# Changes to a nanobody against a Thiohalorhabdus denitrificans nucleotidyltransferase domain protein

The starting design is a 114-residue nanobody that sits across helices and an adjoining loop of its target, a nucleotidyltransferase domain-containing protein from Thiohalorhabdus denitrificans. Every structure and binding outcome here is computed, not measured.

Target sequence: MVRTIASSPGQPIPERVQEVALLAAAAVREELGPGARVVWFGSWPRGQARPRSDLDLGVERDPAISPGELAKARERLEDLPTLYSVDLVDLGEAGPTLREEVEREGMAL

Starting design: QVQLQESGGGLVQAGGSLRLSCAASGSVFSGNLVGWYRQAPGKQREFVAISHGGVTAYAGSVKGRFTISRDNAKNTVYLQMNSLEPEDTAVYYCNVFVGNEDYWGQGTQVTVSA

Structure prediction before any mutation:
């Protein structure tokens, strides 16, 4: 089960990183629609991030995300403040290893 | 040199509304990350709302009640606060992130009485 930022108070994630994650998720939904499910995974939710680590976001949607839509969402993310890079992965195309990581360690945005 | 000035704070009863304004000394909001933050007595400052390029995000405690907006022609950012609760009592600060630095206003007090 994927947890939320509000349900994970023991995570020592800097507030600015959390703000960027939330803004990035909003940007993804602006491009893909409010039905897109956005999950934060990788080193930050895992508690293993370095101060300059990228943010890894996964997204999934029904109906499936087209390559053009994904490219547009990634372009939108490139326009955000640049202290942190935000990588976007289509979870509908993800293999089992990544899907297990997201299920185990992800934070719903 | 960025200078921000908040206004619009005050005393309001629970359930009421207020609109905060943040005026900038120059054209600094367009293209930059802007936000509202608040600090209650004895607590750390926390984010309330942020915006970049028309995209907005909110703290969970205010989502659905507060709306950030901006008028780039007036170099002004707003925070519309509806359905106010006593827990919203705090000093509210405007912020802009420019050139890898945060710039802050002096803050405006919002007090929500039961």
């Amino acid at each position: 089960m994927v947890r939320t930022i509000a349900s994970s108070p023991g995570q020592p994630i800097p507030e600015r990183v959390q703000e960027v994650a939330l803004l990035a998720a909003a940007a993804v939904r602006e491009e893909l629609g409010p039905g897109a499910r956005v999950v934060w995974f990788g080193s930050w939710p895992r508690g293993q991030a370095r101060p300059r680590s990228d943010l890894d976001l996964g997204v999934e949607r029904d109906p499936a995300i087209s390559p053009g839509e994904l490219a547009k969402a990634r372009e939108r993310l490139e326009d955000l403040p640049t202290l942190y890079s935000v990588d976007l992965v289509d979870l509908g195309e993800a293999g089992p290893t990544l899907r297990e990581e997201v299920e185990r360690e992800g934070m719903a945005l | 040199q960025v200078q921000l000035q908040e206004s619009g704070g005050g005393l309001v009863q629970a359930g009421g509304s207020l609109r905060l304004s943040c005026a900038a000394s120059g054209s600094v909001f367009s293209g930059n990350l802007v936000g509202w933050y608040r600090q209650a007595p004895g607590k750390q400052r926390e984010f309330v709302a942020i915006s970049h390029g028309g995209v907005t995000a909110y703290a969970g405690s205010v989502k659905g009640r507060f709306t950030i907006s901006r008028d780039n022609a007036k170099n002004t950012v707003y925070l519309q606060m509806n359905s106010l609760e006593p827990e919203d009592t705090a000093v509210y600060y405007c912020n802009v992130f420019v050139g890898n630095e945060d710039y802050w206003g002096q803050g405006t007090q919002v007090t929500v009485s039961a």

Numbering runs sequentially along each chain, not by an antibody scheme. In the binder's framework, Tyr37 hydrogen bonds to target Arg16 and Glu19, while Phe47 lies against Glu15, Glu19 and Leu22. From CDR2, Ile50, Val55 and Ala57 cover the helical surface around target Leu23, and His52 reaches target Asp79, Leu80 and Pro81. Leu33 of CDR1 and Phe97 of CDR3 rest on the target's loop, and Asp102 of CDR3 forms a salt bridge with target Arg16.

Each trial modifies the best design so far, which I call the reference, and is compared with it.

Trial 1. His52Ile+Val55Ser changes two CDR2 residues. His52 hydrogen bonds to the backbone of target Asp79, and Val55 rests on target Leu23, Ala26 and Ala27. Swapping in this pair is predicted to leave the nanobody a much weaker binder. No reliable bound arrangement emerges. Isoleucine cannot make the histidine's hydrogen bond and serine offers little nonpolar surface, so either change could be responsible.

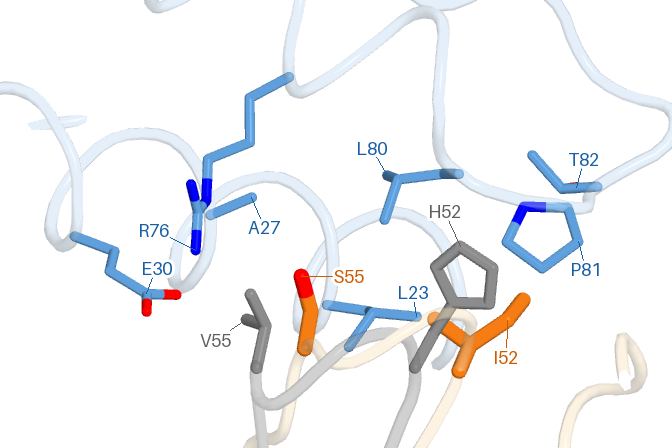
His52Ile+Val55Ser near target Leu23, Ala27, Leu80 and Pro81, with old side chains gray, new ones orange and target residues blue. Throughout, dashed lines are the polar contacts of just the one model drawn; only those that persist from model to model count as bonds in the text.

Trial 2. Gly53Phe puts an aromatic ring on a CDR2 residue that only grazes target Arg76. Computationally, the change is predicted to weaken binding greatly. The binder's placement becomes uncertain, so the cause is a guess, but a hydrophobic ring may be a poor neighbor for the target's charged Arg76 and Asp79.

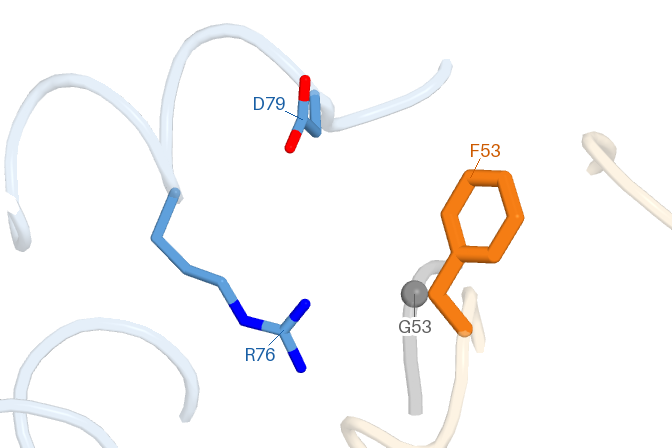
Gly53Phe beside target Arg76 and Asp79.

Trial 3. Val55Lys+Asp102Ile replaces the valine on the target's Leu23, Ala26 and Ala27 patch and the aspartate paired with its Arg16. Due to these changes, the modelled interaction is badly undermined. There are no trustworthy new contacts to inspect. Plausibly both sites are mismatched, with a charge on a nonpolar patch and a hydrocarbon facing arginine.

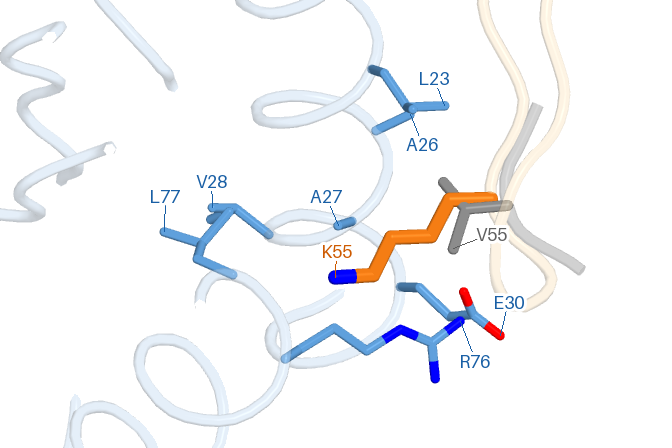
Val55Lys laid onto the earlier design's pose, near target Leu23, Ala26, Ala27 and Glu30.

Trial 4. Leu33Asp+Ser51Gly alters the leucine lying on target Pro81 and a CDR2 serine with no consistent target contact. With the reference as the baseline, the pair sharply lowers predicted affinity. The complex is left poorly defined. Burying a carboxylate against proline is probably costly, and glycine could also loosen CDR2.

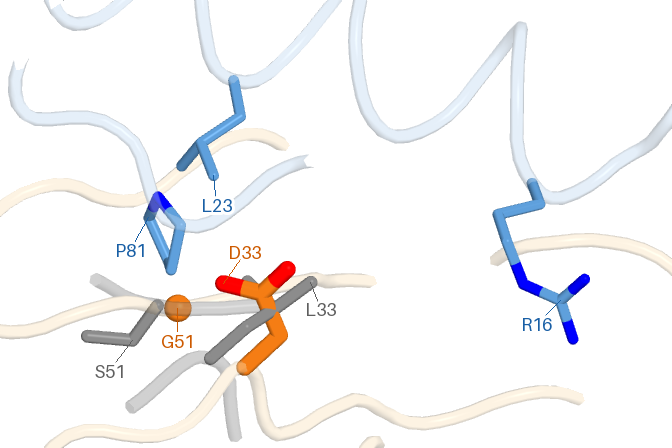
Leu33Asp+Ser51Gly with target Arg16, Leu23 and Pro81.

Trial 5. Leu33Met+Val55Asp changes the binder's contacts with target Pro81 and the Leu23 patch, respectively. The computed effect on binding is strongly unfavorable. No dependable pose results. Methionine is a fairly mild substitute for leucine, so I would suspect the aspartate, placed on nonpolar surface near target Glu30, but this trial cannot separate the two.

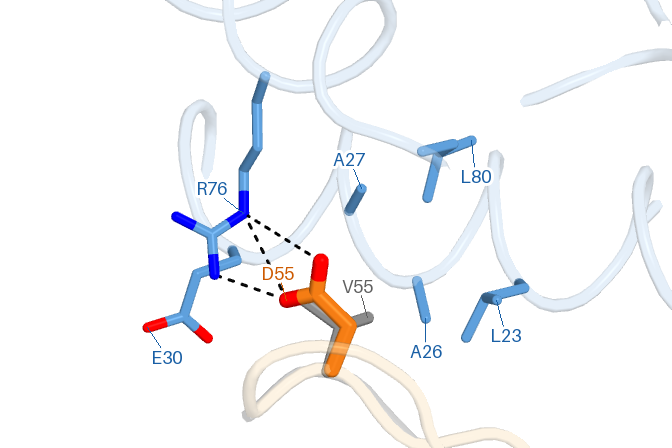
Val55Asp among target Leu23, Ala26, Ala27 and Glu30.

Trial 6. Leu33Pro+Val55Tyr replaces the same two residues, which cover target Pro81 and the Leu23 patch. Swapping these in is expected to make a far weaker binder. The model cannot place it with confidence. Proline may distort the binder's backbone, and tyrosine may be too large for the space valine fills against the helix.

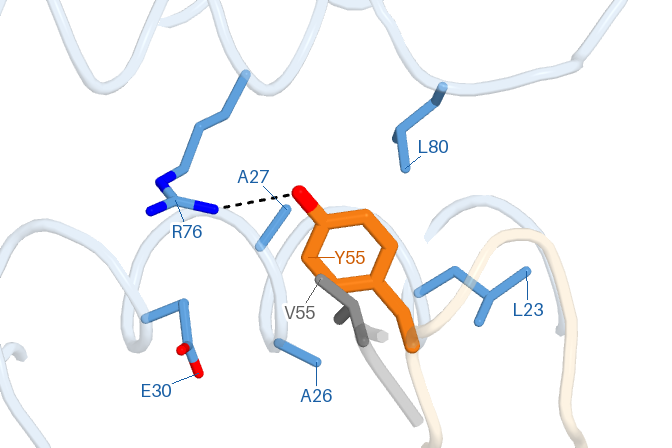
Val55Tyr with target Leu23, Ala26, Ala27 and Leu80.

Trial 7. Ile50Arg+Asp102Tyr changes an isoleucine that lies against target Glu19 and Leu23, along with the partner of target Arg16. The calculations predict that this weakens binding severely. Although arginine might in principle pair with Glu19, no convincing complex appears. Crowding a long, charged side chain against Leu23 and giving up the salt bridge are both plausible costs.

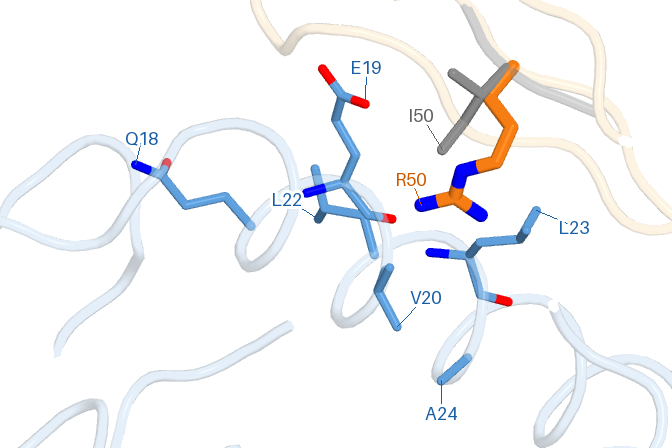
Ile50Arg laid onto the earlier design's pose, with target Glu19, Leu22 and Leu23.

Trial 8. Leu33Tyr+Asp102Arg enlarges the residue on target Pro81 and reverses the charge facing target Arg16. As a result, the predicted interaction is heavily undermined. The binding geometry is unresolved. Repulsion between the two arginines is a natural explanation, though the tyrosine may also fit poorly. The starting design is still the reference.

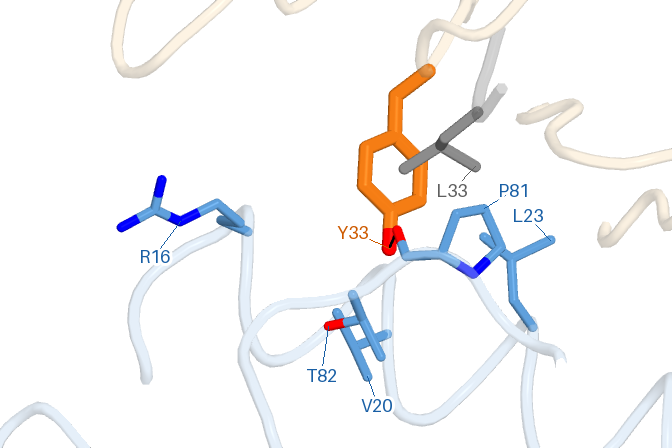
Leu33Tyr near target Arg16, Leu23, Pro81 and Thr82.

Trial 9. Gly54Ser+Tyr58Phe changes a CDR2 glycine with no regular target contact and a tyrosine that just brushes target Leu22. Relative to the reference, the pair raises predicted affinity by a large margin, and both changes are carried forward. Ser54 hydrogen bonds to target Glu30, while Phe58 still only brushes Leu22. Nearby, binder His52 gains backbone and side-chain hydrogen bonds to target Arg76, and binder Val55 now also meets Glu30. The new hydroxyl may help seat CDR2 against the target, although neither change is tested alone.

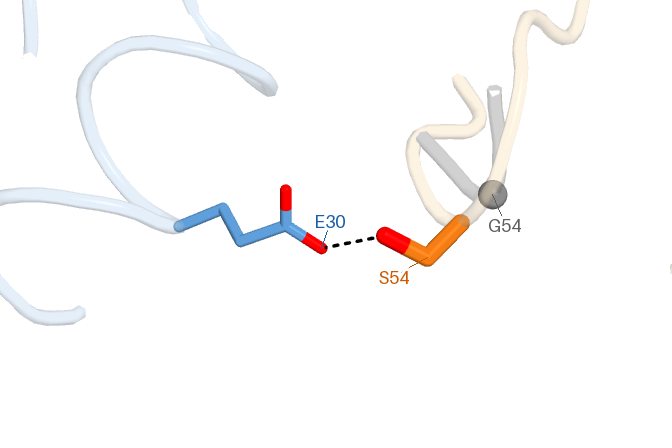
Gly54Ser with target Glu30.

Trial 10. Ile50Val trims one carbon from the side chain touching target Glu19 and Leu23. Its predicted effect on binding is very unfavorable. Val50 keeps Leu23 but loses Glu19. Binder Tyr37 picks up contact with target Glu15 but loses its hydrogen bond to Arg16, and both bonds from binder His52 to target Arg76 disappear. This suggests that isoleucine's bulk helps set how the whole binding face sits.

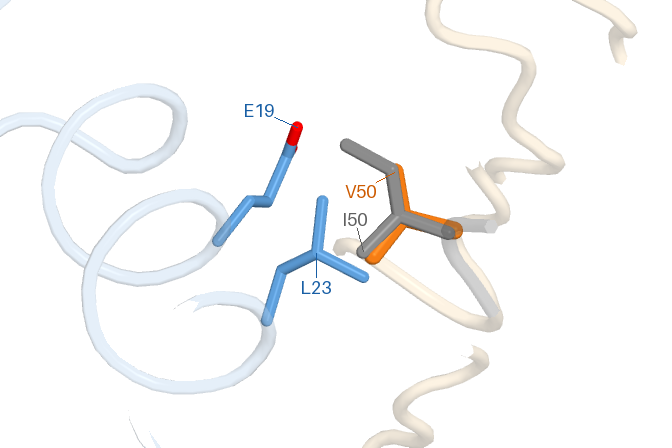
Ile50Val beside target Glu19 and Leu23.

Trial 11. Phe97Trp+Asp102Glu makes two conservative changes in CDR3, where Phe97 rests on target Leu83 and Asp102 pairs with target Arg16. Swapping them in is predicted to leave a weaker binder. Trp97 lies against Arg16 instead of Leu83, Glu102 finds no lasting partner, and binder Ile50 loses touch with target Glu19. Keeping the negative charge is apparently not enough here, perhaps because glutamate has a different reach or because tryptophan gets in its way.

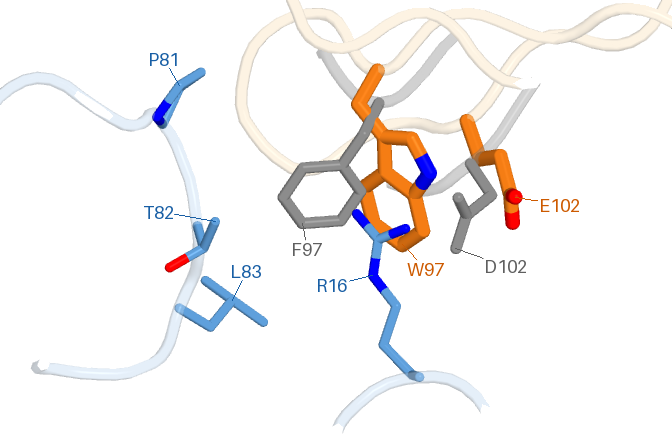
Phe97Trp+Asp102Glu with target Arg16, Pro81, Thr82 and Leu83.

Trial 12. Ser54Lys+Val55Trp replaces the serine bonded to target Glu30 and the valine nestled against target Leu23, Ala26, Ala27 and Glu30. In the modelling, this pair weakens binding drastically. No credible pose shows whether lysine could reach Glu30. The short hydrogen bond from serine is necessarily gone, and tryptophan probably overfills the valine's site.

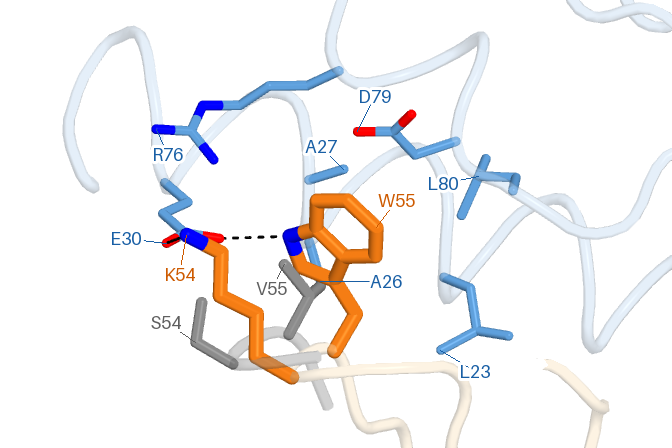
Ser54Lys+Val55Trp near target Leu23, Ala26, Ala27, Glu30 and Arg76.

Trial 13. Leu33Thr changes a residue that, in the current reference, makes only glancing contact with target Arg16, Leu23, Pro81 and Thr82. Due to this one change, the computed interaction is severely undermined. The binder no longer has a well-defined position, which such light contacts do not readily explain. Leucine may fill space between the target's helix and loop, or support neighboring binder side chains.

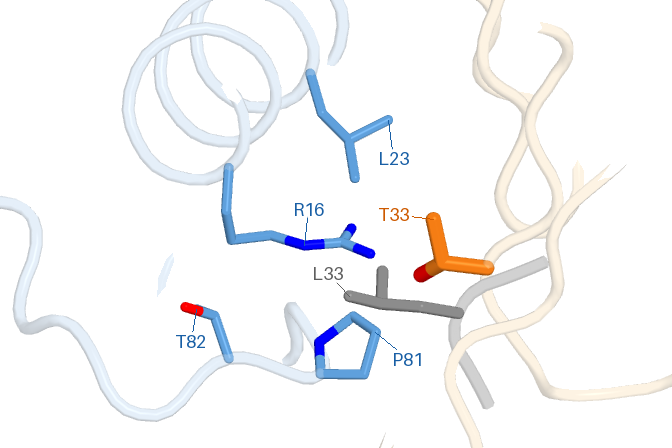
Leu33Thr among target Arg16, Leu23, Pro81 and Thr82.

Trial 14. Ser54Leu+Asp102Ser changes the binder's partners for target Glu30 and Arg16. Against the reference, the pair lowers expected affinity steeply. The resulting structure is too uncertain to interpret. Leucine has no hydroxyl and serine no charge, so the likely cost is the loss of polar links at both ends of the contacted helical stretch.

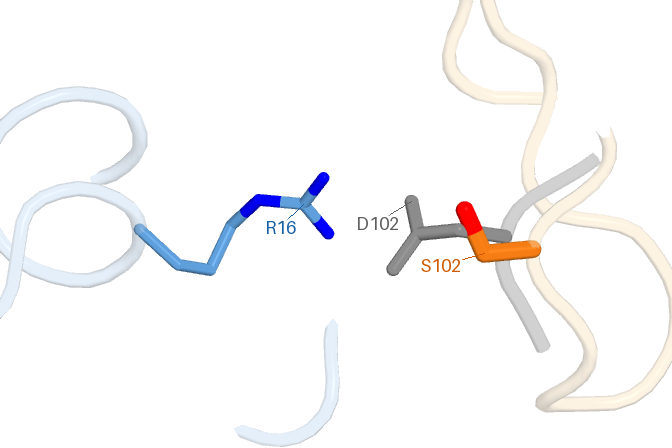
Asp102Ser laid onto the earlier design's pose, with target Arg16.

Trial 15. Asn95Ile changes a CDR3 residue that lightly touches target Arg16. The modelled effect on binding is highly unfavorable. No reliable complex is found, and the old contact is too slight to explain why. A branched, nonpolar side chain might disturb the polar cluster in which binder Tyr37 and Asp102 hold Arg16.

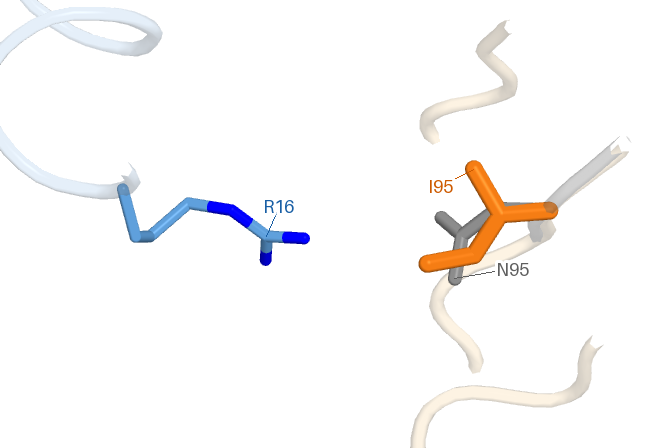
Asn95Ile laid onto the earlier design's pose, beside target Arg16.

Trial 16. Gly53Leu+Asp102Leu replaces a glycine that now has no persistent target contact and the aspartate that pairs with target Arg16. Swapping in the two leucines is predicted to give a much weaker binder. Its position on the target is unclear. Losing the salt bridge is a plausible cause, though both leucines would land near charged target residues.

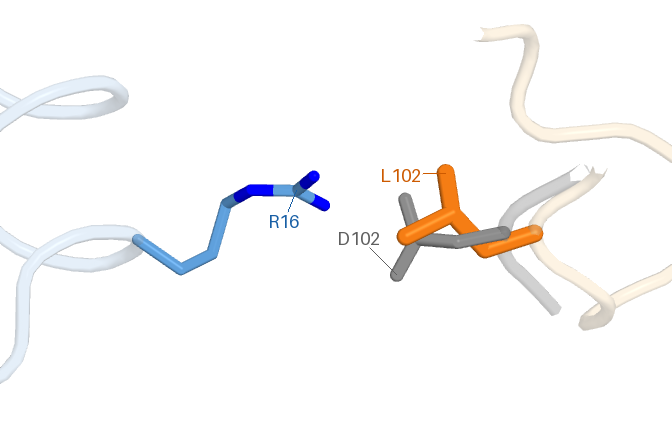
Asp102Leu laid onto the earlier design's pose, near target Arg16.

Trial 17. Gly31Asp adds an acidic side chain to a CDR1 residue that skims target Pro81. The change is predicted to strengthen binding, and it joins the reference. Asp31 still only skims Pro81, and binder Ala57 loses its contact with target Leu23, so the contacts do not explain the gain. A less flexible CDR1 or longer-range electrostatics could contribute.

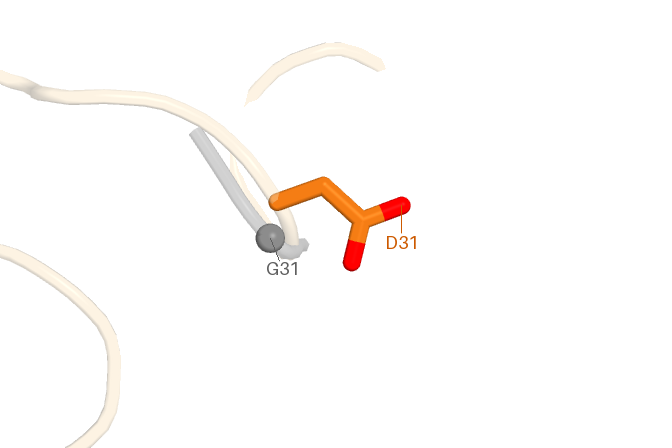
Gly31Asp, with no target residue close enough to be drawn.

Trial 18. Asn100Ser shortens a CDR3 side chain that leans on target Leu83. With this change, the predicted interaction is essentially undisturbed, and the reference keeps Asn100. Ser100 makes only faint contact with Leu83, which suggests that the asparagine's packing there contributes little.

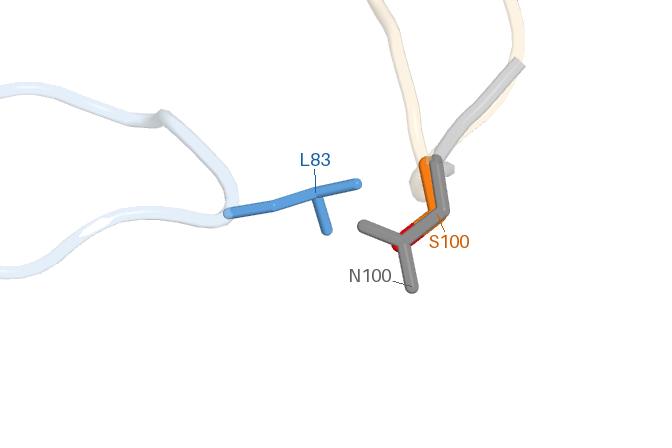
Asn100Ser beside target Leu83.

Trial 19. Gly53Arg+Thr56Ala changes the CDR2 glycine that lacks a stable target contact and a threonine that grazes target Leu23 and Ala26. With the reference as the baseline, the pair raises predicted affinity, and both changes are kept. Arg53 forms a salt bridge with target Asp79, while Ala56 grazes the same residues as before. The bridge is the likelier contributor, though it is not isolated. Position 53 can evidently hold a large side chain, so the earlier phenylalanine result may reflect chemistry more than size.

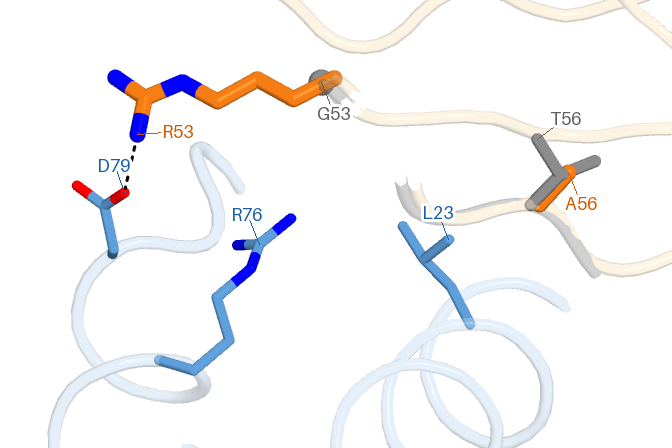
Gly53Arg+Thr56Ala with target Leu23, Arg76 and Asp79.

The best design overall comes from trial 19. It carries Gly31Asp+Gly53Arg+Gly54Ser+Thr56Ala+Tyr58Phe, has a confidently modelled interface, and is predicted to bind far better than the starting design.

Final design: QVQLQESGGGLVQAGGSLRLSCAASGSVFSDNLVGWYRQAPGKQREFVAISHRSVAAFAGSVKGRFTISRDNAKNTVYLQMNSLEPEDTAVYYCNVFVGNEDYWGQGTQVTVSA

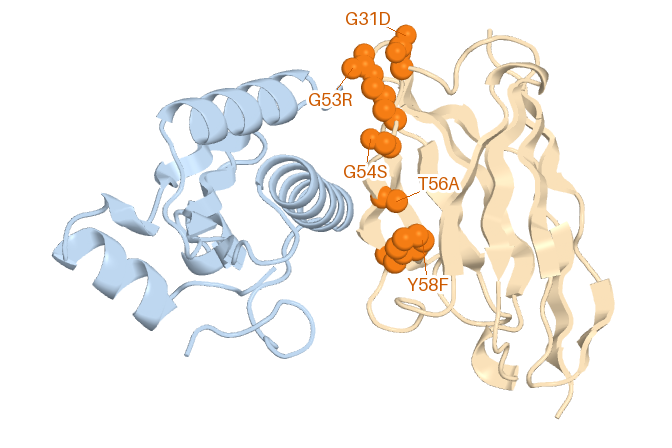
The whole final complex, with the target pale blue, the binder pale orange and the side chains that differ from the start as orange spheres.

For this target, the predictions favor a closely fitted nonpolar center with polar partners around it. The center uses binder Ile50 and Val55 on the helix around target Leu23, with Leu33 and Phe97 on the target's Pro81 to Leu83 loop. The evidence is cleanest for Leu33 and Ile50, where a single change to a smaller residue is very costly. Every Val55 replacement also fares poorly, but always alongside another change.

Around that center, the models favor binder Asp102 facing target Arg16, His52 between target Arg76 and Pro81, a small hydrogen bond donor at 54 for target Glu30, and arginine at 53 for target Asp79. These preferences all come from paired changes. Aspartate at binder position 31 helps on its own for unclear reasons, while position 100 tolerates serine. Framework Tyr37 and Phe47 engage the target's Glu15 to Glu19 stretch, but are never varied.

The predictions argue against charged, polar or bulky residues at binder position 55, hydrophobic ones at 53, isoleucine at 95, and anything that gives up the salt bridge to target Arg16. The predicted gains come from keeping the established contacts and changing nearby positions that start with little or no contact.